Designing a minibinder against a Rotaria W2 domain-containing protein

The target, possibly one domain of the full Rotaria protein, has this sequence: MDPNENLYIRNIVLSYLKTCLINRESQKKTQEDIAKKRMTILNVIIEDKLEAEIQTVYAIQNFVNKLEHPPKIARLLFDIFYDEECITEKAFFEWLKHPDQSETEGHAIVQTSTTDFFTGLQ

The starting design is an 88-residue minibinder: DDDDEEYEYLIRRIGRIFFRYLARAIRTGDFELFRRRLRRLYRRYRGDFDEDDFEDIFEFLLDIARVKLKILGIDDEDDFEEFFKEFR

Computed backbone of the complex, before any changes:
Amino acid sequence: MDPNENLYIRNIVLSYLKTCLINRESQKKTQEDIAKKRMTILNVIIEDKLEAEIQTVYAIQNFVNKLEHPPKIARLLFDIFYDEECITEKAFFEWLKHPDQSETEGHAIVQTSTTDFFTGLQ
Amino acid sequence: DDDDEEYEYLIRRIGRIFFRYLARAIRTGDFELFRRRLRRLYRRYRGDFDEDDFEDIFEFLLDIARVKLKILGIDDEDDFEEFFKEFR
């Protein structure tokens, strides 16, 4: 996959994640509706493209790592992106089983905190 | 419910059109045409949504376009901010 495309996917997913979490601190439950509408736009770009899906998992990994792994956040984000059909089982298992050696920071911790998510896929 | 499915369909439709226009603008360098097409797209669909929702959707699309253009070295951010203000 084109390195510029990987960076593009990373940046738009990170922007989405930052916007949704920051607004939750000061916003009513209508923020969930806004997050769902924005996810629909992300799906236009990401869905059914294995490489973009995997980059999305790494964006989640990087985001959670920057937050220093708050409890349950990695699991919640995996559930959301799976339930909205943005990321498929195949992409999650590629991330799990064939980790990119250049993307090791935070991977093990996210893996450990999402064990139940992966058990639920079996 | 049916309204939620139609709303999602419209958002997907707008997104696909938007990214097609962006891809053409990147390929041809014609960002004046891109702006005219986005203005038409905005006016065409704004009535199908709550005003605040539509502004959020369109702002997010413009944010995504900025990311793509910046990565590609096509750094025309001031034009997009001015463009978005025209719709407020």

The site is mostly helical. One stretch of the target, from N4 to Y16, presents L7, Y8, N11 and I12, with the acidic E5 near its beginning. A second runs from I34 to I45 and presents the basic K37 and R38, followed by T40 and the nonpolar I41, L42 and V44, with E47 in the loop beyond. The binder lays helix 1 along the second stretch, while helix 3 reaches both. All structures and outcomes here are computed, so effects on binding are predictions and not measurements.

Trial 1 makes two mutations in the binder's helix 3, D53S and I71N. D53 lies against target K37 and forms a salt bridge with it, while I71 rests on target N4, L7 and Y8. The pair scores below the starting design, which remains the running best. No reliable placement emerges for the binder. Losing a charge pair or a nonpolar contact could each be responsible, and this trial cannot separate them.

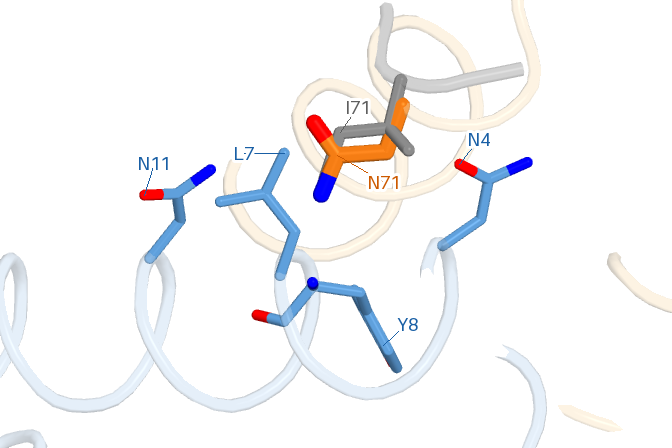
Binder mutation I71N with target N4, L7, Y8 and N11, showing the old side chain in gray, the new one in orange and the target's residues in blue. In every panel, a dashed line is a polar contact in that particular model; some don't hold up in repeat predictions, and the text doesn't count them.

Trial 2 is D56E, lengthening a helix 3 acid that forms a salt bridge with target R38. It scores below the running best, and the binder's position becomes uncertain. The charge is unchanged, so the extra methylene may put the carboxylate at a less suitable distance or make it more mobile.

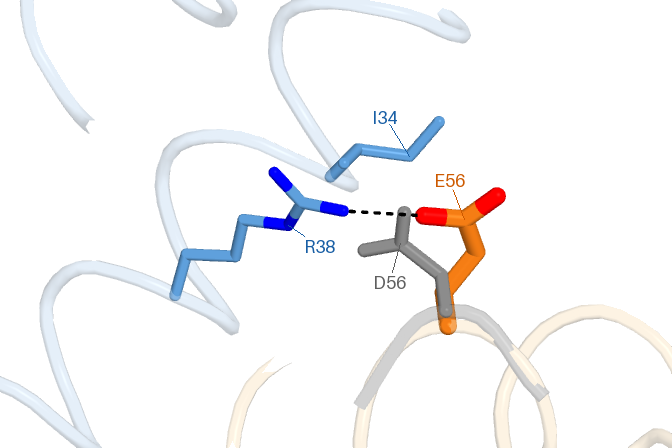
Binder mutation D56E with target I34 and R38.

Trial 3 tries V67I in helix 3, where the valine sits against target N11 and I12. This design scores above the running best and takes its place. Isoleucine meets the same target residues. It keeps valine's branch at the beta carbon and adds a carbon, which probably fills the space beside them more completely.

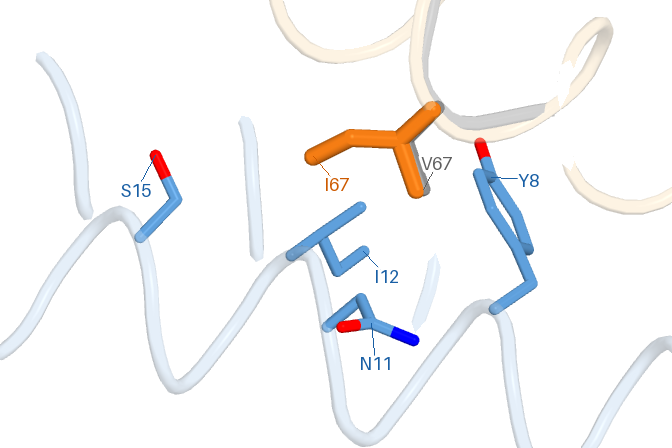
Binder mutation V67I with target Y8, N11, I12 and S15.

In trial 4, E77D shortens an acid in helix 4 that has no lasting contact with the target. The result is about level with the running best, and the mutation is not kept. Aspartate also stays clear of the target, so little change is expected.

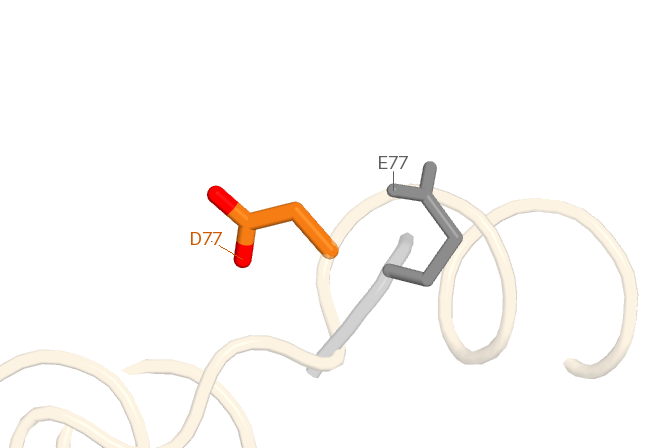
Binder mutation E77D, with no target residue near enough to draw.

Trial 5 introduces R16Y in helix 1, where the arginine only grazes target V44 and E47. It scores far below the running best. The tyrosine settles on target V44, but binder R12 loses that residue, binder I57 leaves target K37, and binder I64 leaves target I45. Contacts gained by binder R12 with target T40 and binder I71 with target N11 do not compensate. The ring may disturb the surrounding fit, and a positive charge near target E47 is also gone.

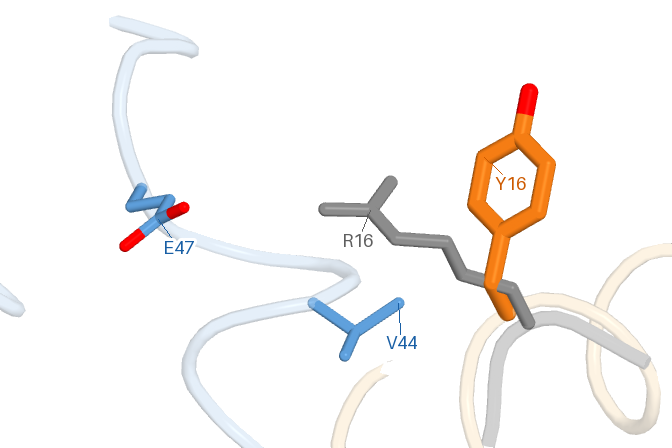
Binder mutation R16Y with target V44 and E47.

Trial 6, K68Y, replaces a helix 3 lysine that forms a salt bridge with target E5 and leans on target Y8. The variant scores below the running best. Tyrosine touches target Y8 and I12 but offers E5 no positive charge. Binder I64 also comes away from target Y8 and I45, and binder I57 from target K37. The ring seems to trade a useful charge pair for packing that competes with its neighbor's.

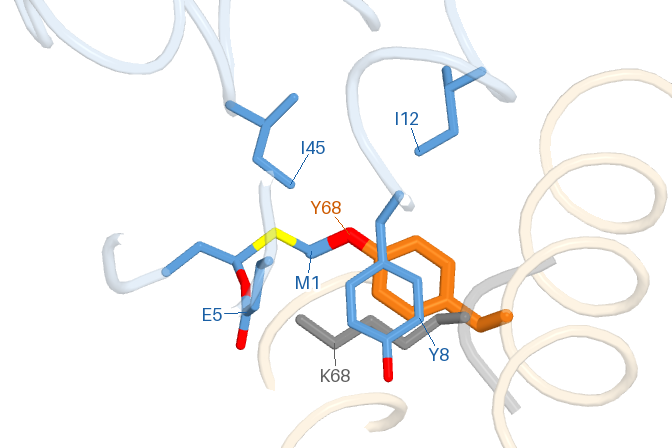
Binder mutation K68Y with target E5, Y8, I12 and I45.

Trial 7 makes I71S alone, at the helix 3 position that covers target N4, L7 and Y8. It scores far below the running best. Serine only brushes target N4 and Y8 and no longer reaches L7. A small polar side chain probably leaves this largely nonpolar patch exposed, which may also have mattered for the asparagine in trial 1.

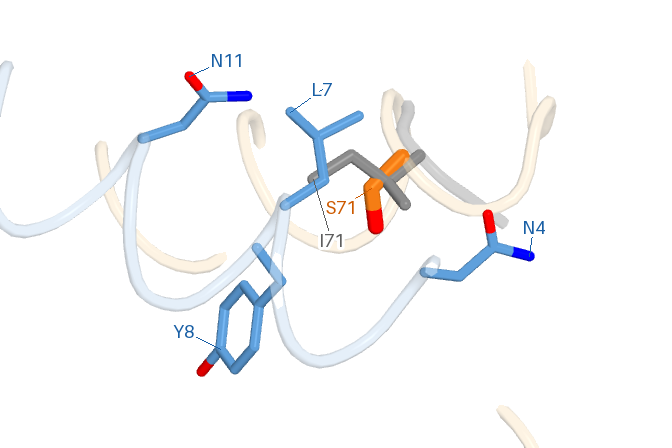
Binder mutation I71S with target N4, L7, Y8 and N11.

Trial 8 is F19Y, adding a hydroxyl to a helix 1 ring that lies on target I41, V44 and I45. The design scores far below the running best. Tyrosine keeps those contacts and even forms a hydrogen bond to the backbone of target I41. However, binder R12 loses target V44 and binder I64 loses target I45. Fitting a polar group into this greasy spot likely costs more than the hydrogen bond returns.

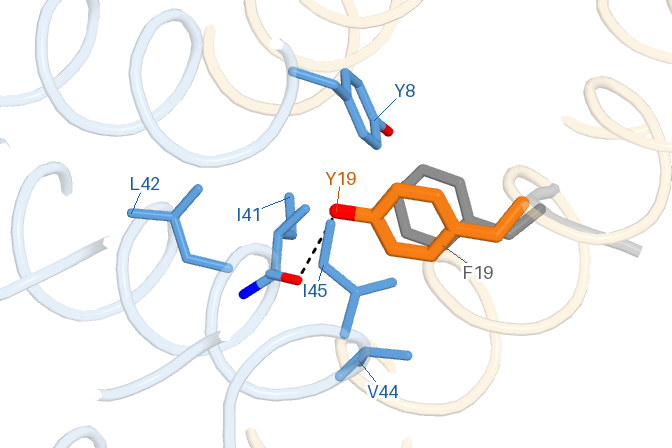
Binder mutation F19Y with target I41, V44 and I45.

Trial 9 tests I67L, exchanging the isoleucine against target N11 and I12 for its isomer. Leucine scores far below the running best, with no dependable binding arrangement predicted. Since size and hydrophobicity hardly change, shape is the likely cause. Valine and isoleucine both branch next to the backbone, whereas leucine branches one carbon farther out.

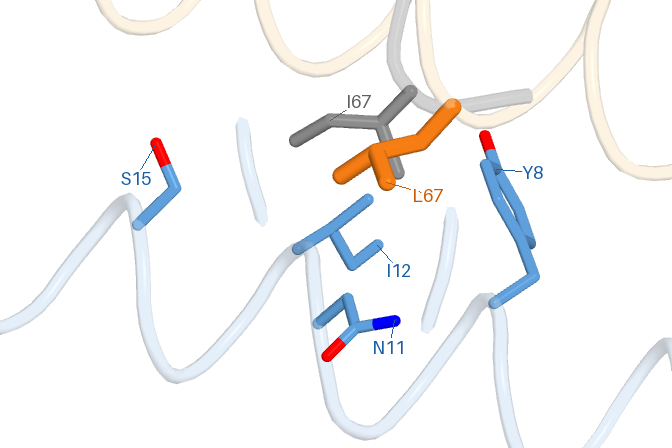
Binder mutation I67L with target Y8, N11, I12 and S15.

In trial 10, I71W replaces the isoleucine on target N4, L7 and Y8. It scores below the running best. Tryptophan contacts target N4, E5 and Y8, missing L7, and the binder shifts. Binder D4 gains a salt bridge to target K37 and binder D53 one to target R38, but D53 no longer packs against K37, and binder R12 loses target V44 and E47. Together with the serine result, this suggests a spot suited to a medium-sized nonpolar side chain.

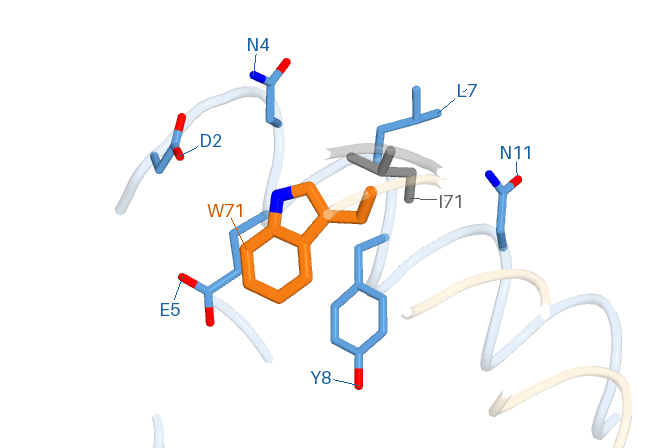
Binder mutation I71W with target N4, E5, L7 and Y8.

Trial 11 makes F60M in helix 3, where the phenylalanine nestles among target Y16, R38, I41 and L42. This scores far below the running best, and the complex cannot be modelled with confidence. Methionine is also nonpolar, but a flexible chain probably cannot replace a broad, rigid ring that spans both stretches of the site.

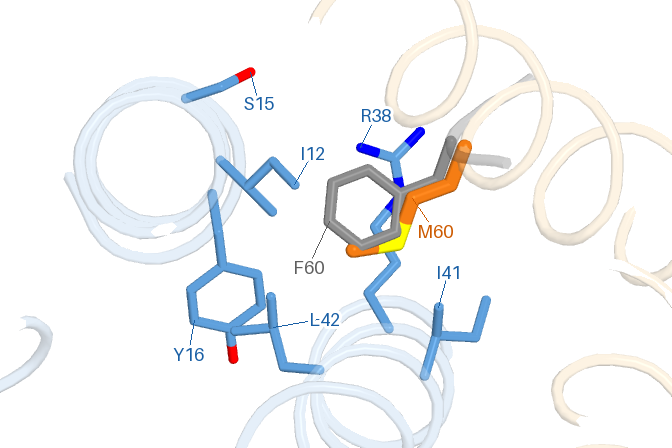
Binder mutation F60M with target Y16, R38, I41 and L42.

Trial 12 combines G15A in helix 1 with D63I in helix 3. The glycine scarcely reaches target V44, and the aspartate has no consistent target contact. The combination scores above the running best, and both mutations are carried forward alongside V67I. Binder A15 now rests on target V44, while binder I63 lightly touches target S15. Alanine adds a methyl group and generally favors a helix more than glycine does, and isoleucine removes a charge at the edge of the interface. Either or both could explain the gain.

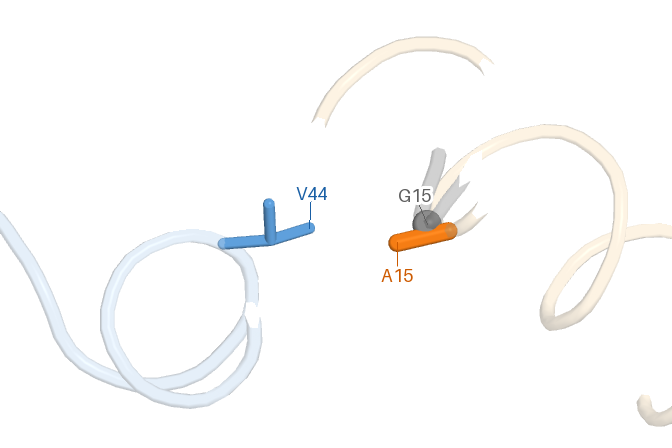
Binder mutation G15A with target V44.

Trial 13 pairs L61I and K68S in helix 3. The leucine contacts target I41, and the lysine contacts target Y8 and pairs with target E5. The result scores far below the running best. Isoleucine only skims target I41, serine retains Y8 without the salt bridge, and binder I64 loses target I45. Binder A15 gains target I41 and binder E59 pairs with target R38, without rescuing the design. The lost charge pair echoes trial 6, though looser packing at binder position 61 may contribute too.

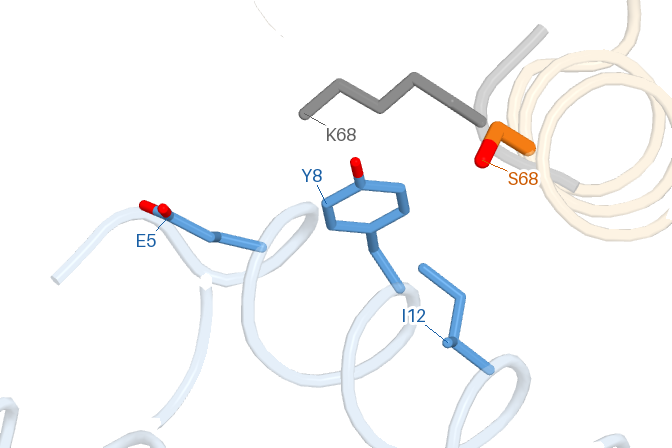
Binder mutation K68S with target E5, Y8 and I12.

Trial 14 makes E6R and R12K in helix 1. E6 has no stable target contact, while R12 lies along target T40 and V44 and forms a salt bridge with target E47. The design scores about the same as the running best, and neither mutation is kept. Binder R6 stays off the target, and K12 keeps the packing but not the salt bridge. That bridge may therefore contribute little.

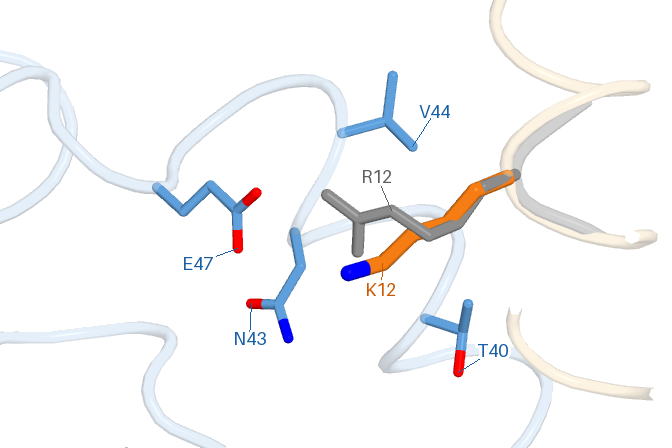
Binder mutation R12K with target T40, V44 and E47.

Trial 15 tries I11Y, at a helix 1 position that fits against target K37, T40 and I41. It scores below the running best. Tyrosine retains only target K37, which binder Y7 now loses, although binder I57 picks up target R38 and I41. The ring appears too large to sit where the compact isoleucine does.

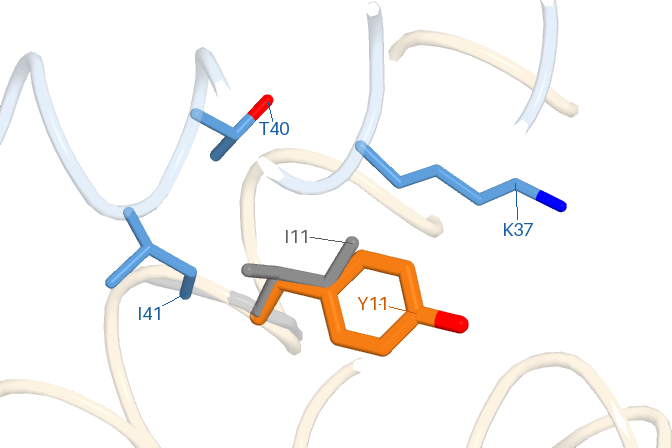
Binder mutation I11Y with target K37, T40 and I41.

Trial 16 is L61M, changing the helix 3 leucine on target I41 by itself. It comes out roughly even with the running best and is not adopted. Methionine keeps the contact, binder I57 also reaches target I41, and binder F19 loses target V44. A flexible nonpolar chain of similar size seems able to do leucine's job here.

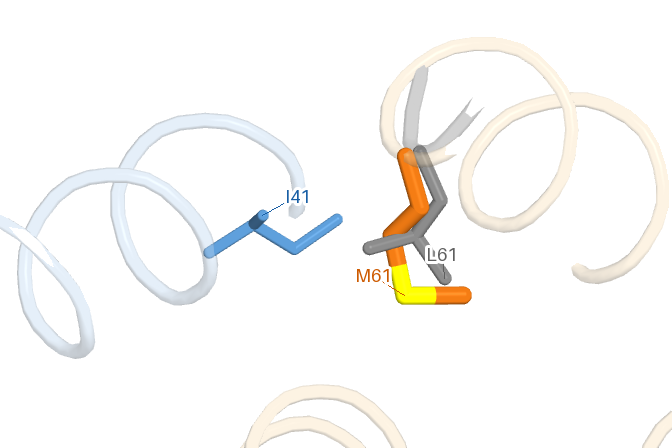
Binder mutation L61M with target I41.

Trial 17 combines R12K with L33E in helix 2. R12 contacts target T40, V44 and E47, whereas L33 makes no regular contact with the target. The pair scores neither clearly above nor below the running best, which stands. Binder E33 remains away from the interface, and lysine again holds target T40 and V44 without the bridge to E47. This supports the idea that the bridge is dispensable, though R12K is not tested alone.

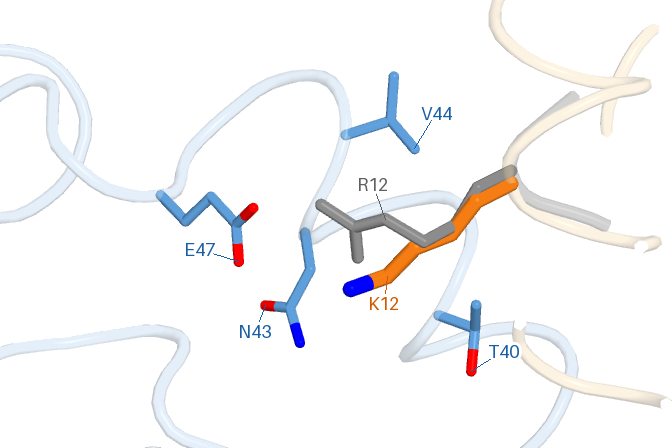
Binder mutation R12K with target T40, N43, V44 and E47.

Trial 18 changes neighbors in helix 3 with E59W and F60Q. E59 makes only glancing contact with target R38, while F60 touches target Y16, R38, I41 and L42. The variant scores below the running best. Tryptophan finds no steady partner on the target, glutamine keeps only R38, and binder I11 loses target I41. Removing the phenylalanine ring is a plausible cause given trial 11, but the two mutations are not separated.

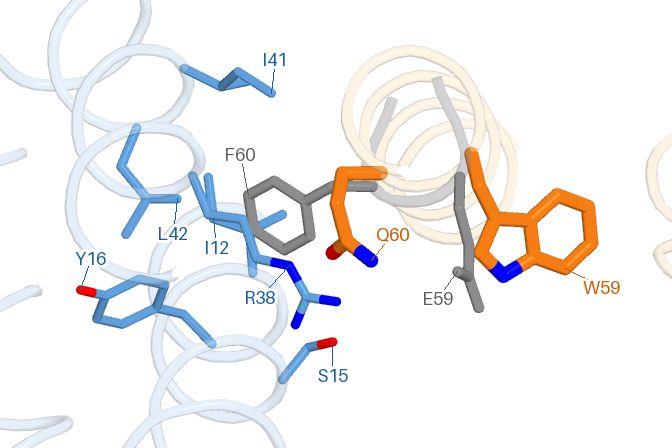
Binder mutations F60Q and E59W with target Y16, R38, I41 and L42.

Trial 19 makes F19L in helix 1, where the ring in the running best lies on target V44 and I45. The outcome is essentially unchanged, so phenylalanine stays. Leucine touches only target I45. Set beside the tyrosine result, this suggests that the position needs to be nonpolar more than it needs to be aromatic.

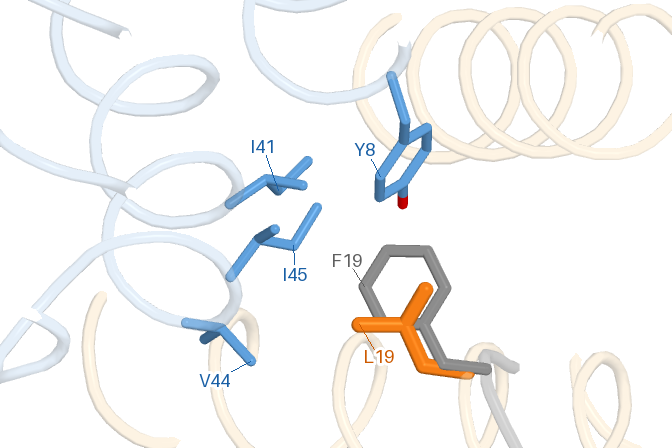
Binder mutation F19L with target I41, V44 and I45.

The best design overall is the one from trial 12, carrying G15A, D63I and V67I. It scores far above the starting design, and its interface is predicted with confidence.

Its sequence is: DDDDEEYEYLIRRIARIFFRYLARAIRTGDFELFRRRLRRLYRRYRGDFDEDDFEDIFEFLLIIARIKLKILGIDDEDDFEEFFKEFR

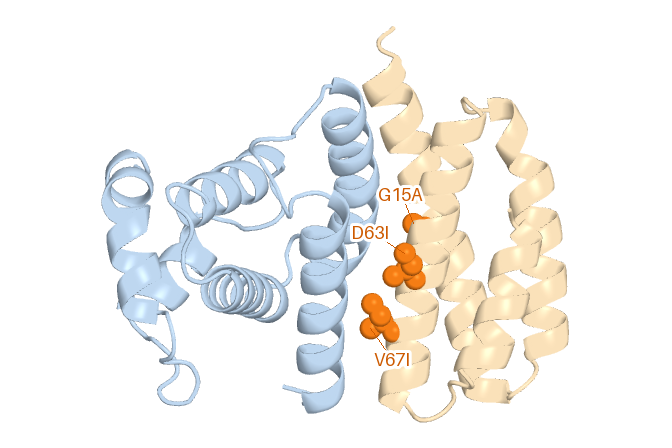
The whole final complex, with the target in pale blue, the binder in pale orange and the side chains that differ from the start as orange spheres.

Against this target, the predictions favor closely fitted nonpolar side chains along binder helix 3. Position 60 does best with phenylalanine against target Y16, R38, I41 and L42. Position 67 prefers beta branching beside target N11 and I12, with isoleucine ahead of valine, and position 71 prefers isoleucine on target N4, L7 and Y8. Leucine or methionine serves at position 61, against target I41. Binder I64 is never mutated, but its contact with target I45 disappears in several lower-scoring designs and looks worth protecting.

On helix 1, the predictions favor compact isoleucine at position 11, against target K37, T40 and I41, and phenylalanine or leucine at position 19, against target I45. Alanine at 15 and isoleucine at 63 are supported as a pair. Among the binder's charges, they favor keeping D56 opposite target R38, K68 opposite target E5 and R16 near target E47. The evidence for binder D53 opposite target K37 is less direct, and position 12 appears to accept arginine or lysine.

The changes to avoid are tyrosine at binder positions 11, 16, 19 and 68, serine or tryptophan at 71, and the seemingly conservative D56E, F60M and I67L. In these predictions, a new contact or hydrogen bond is a poor trade when it comes with lost packing elsewhere.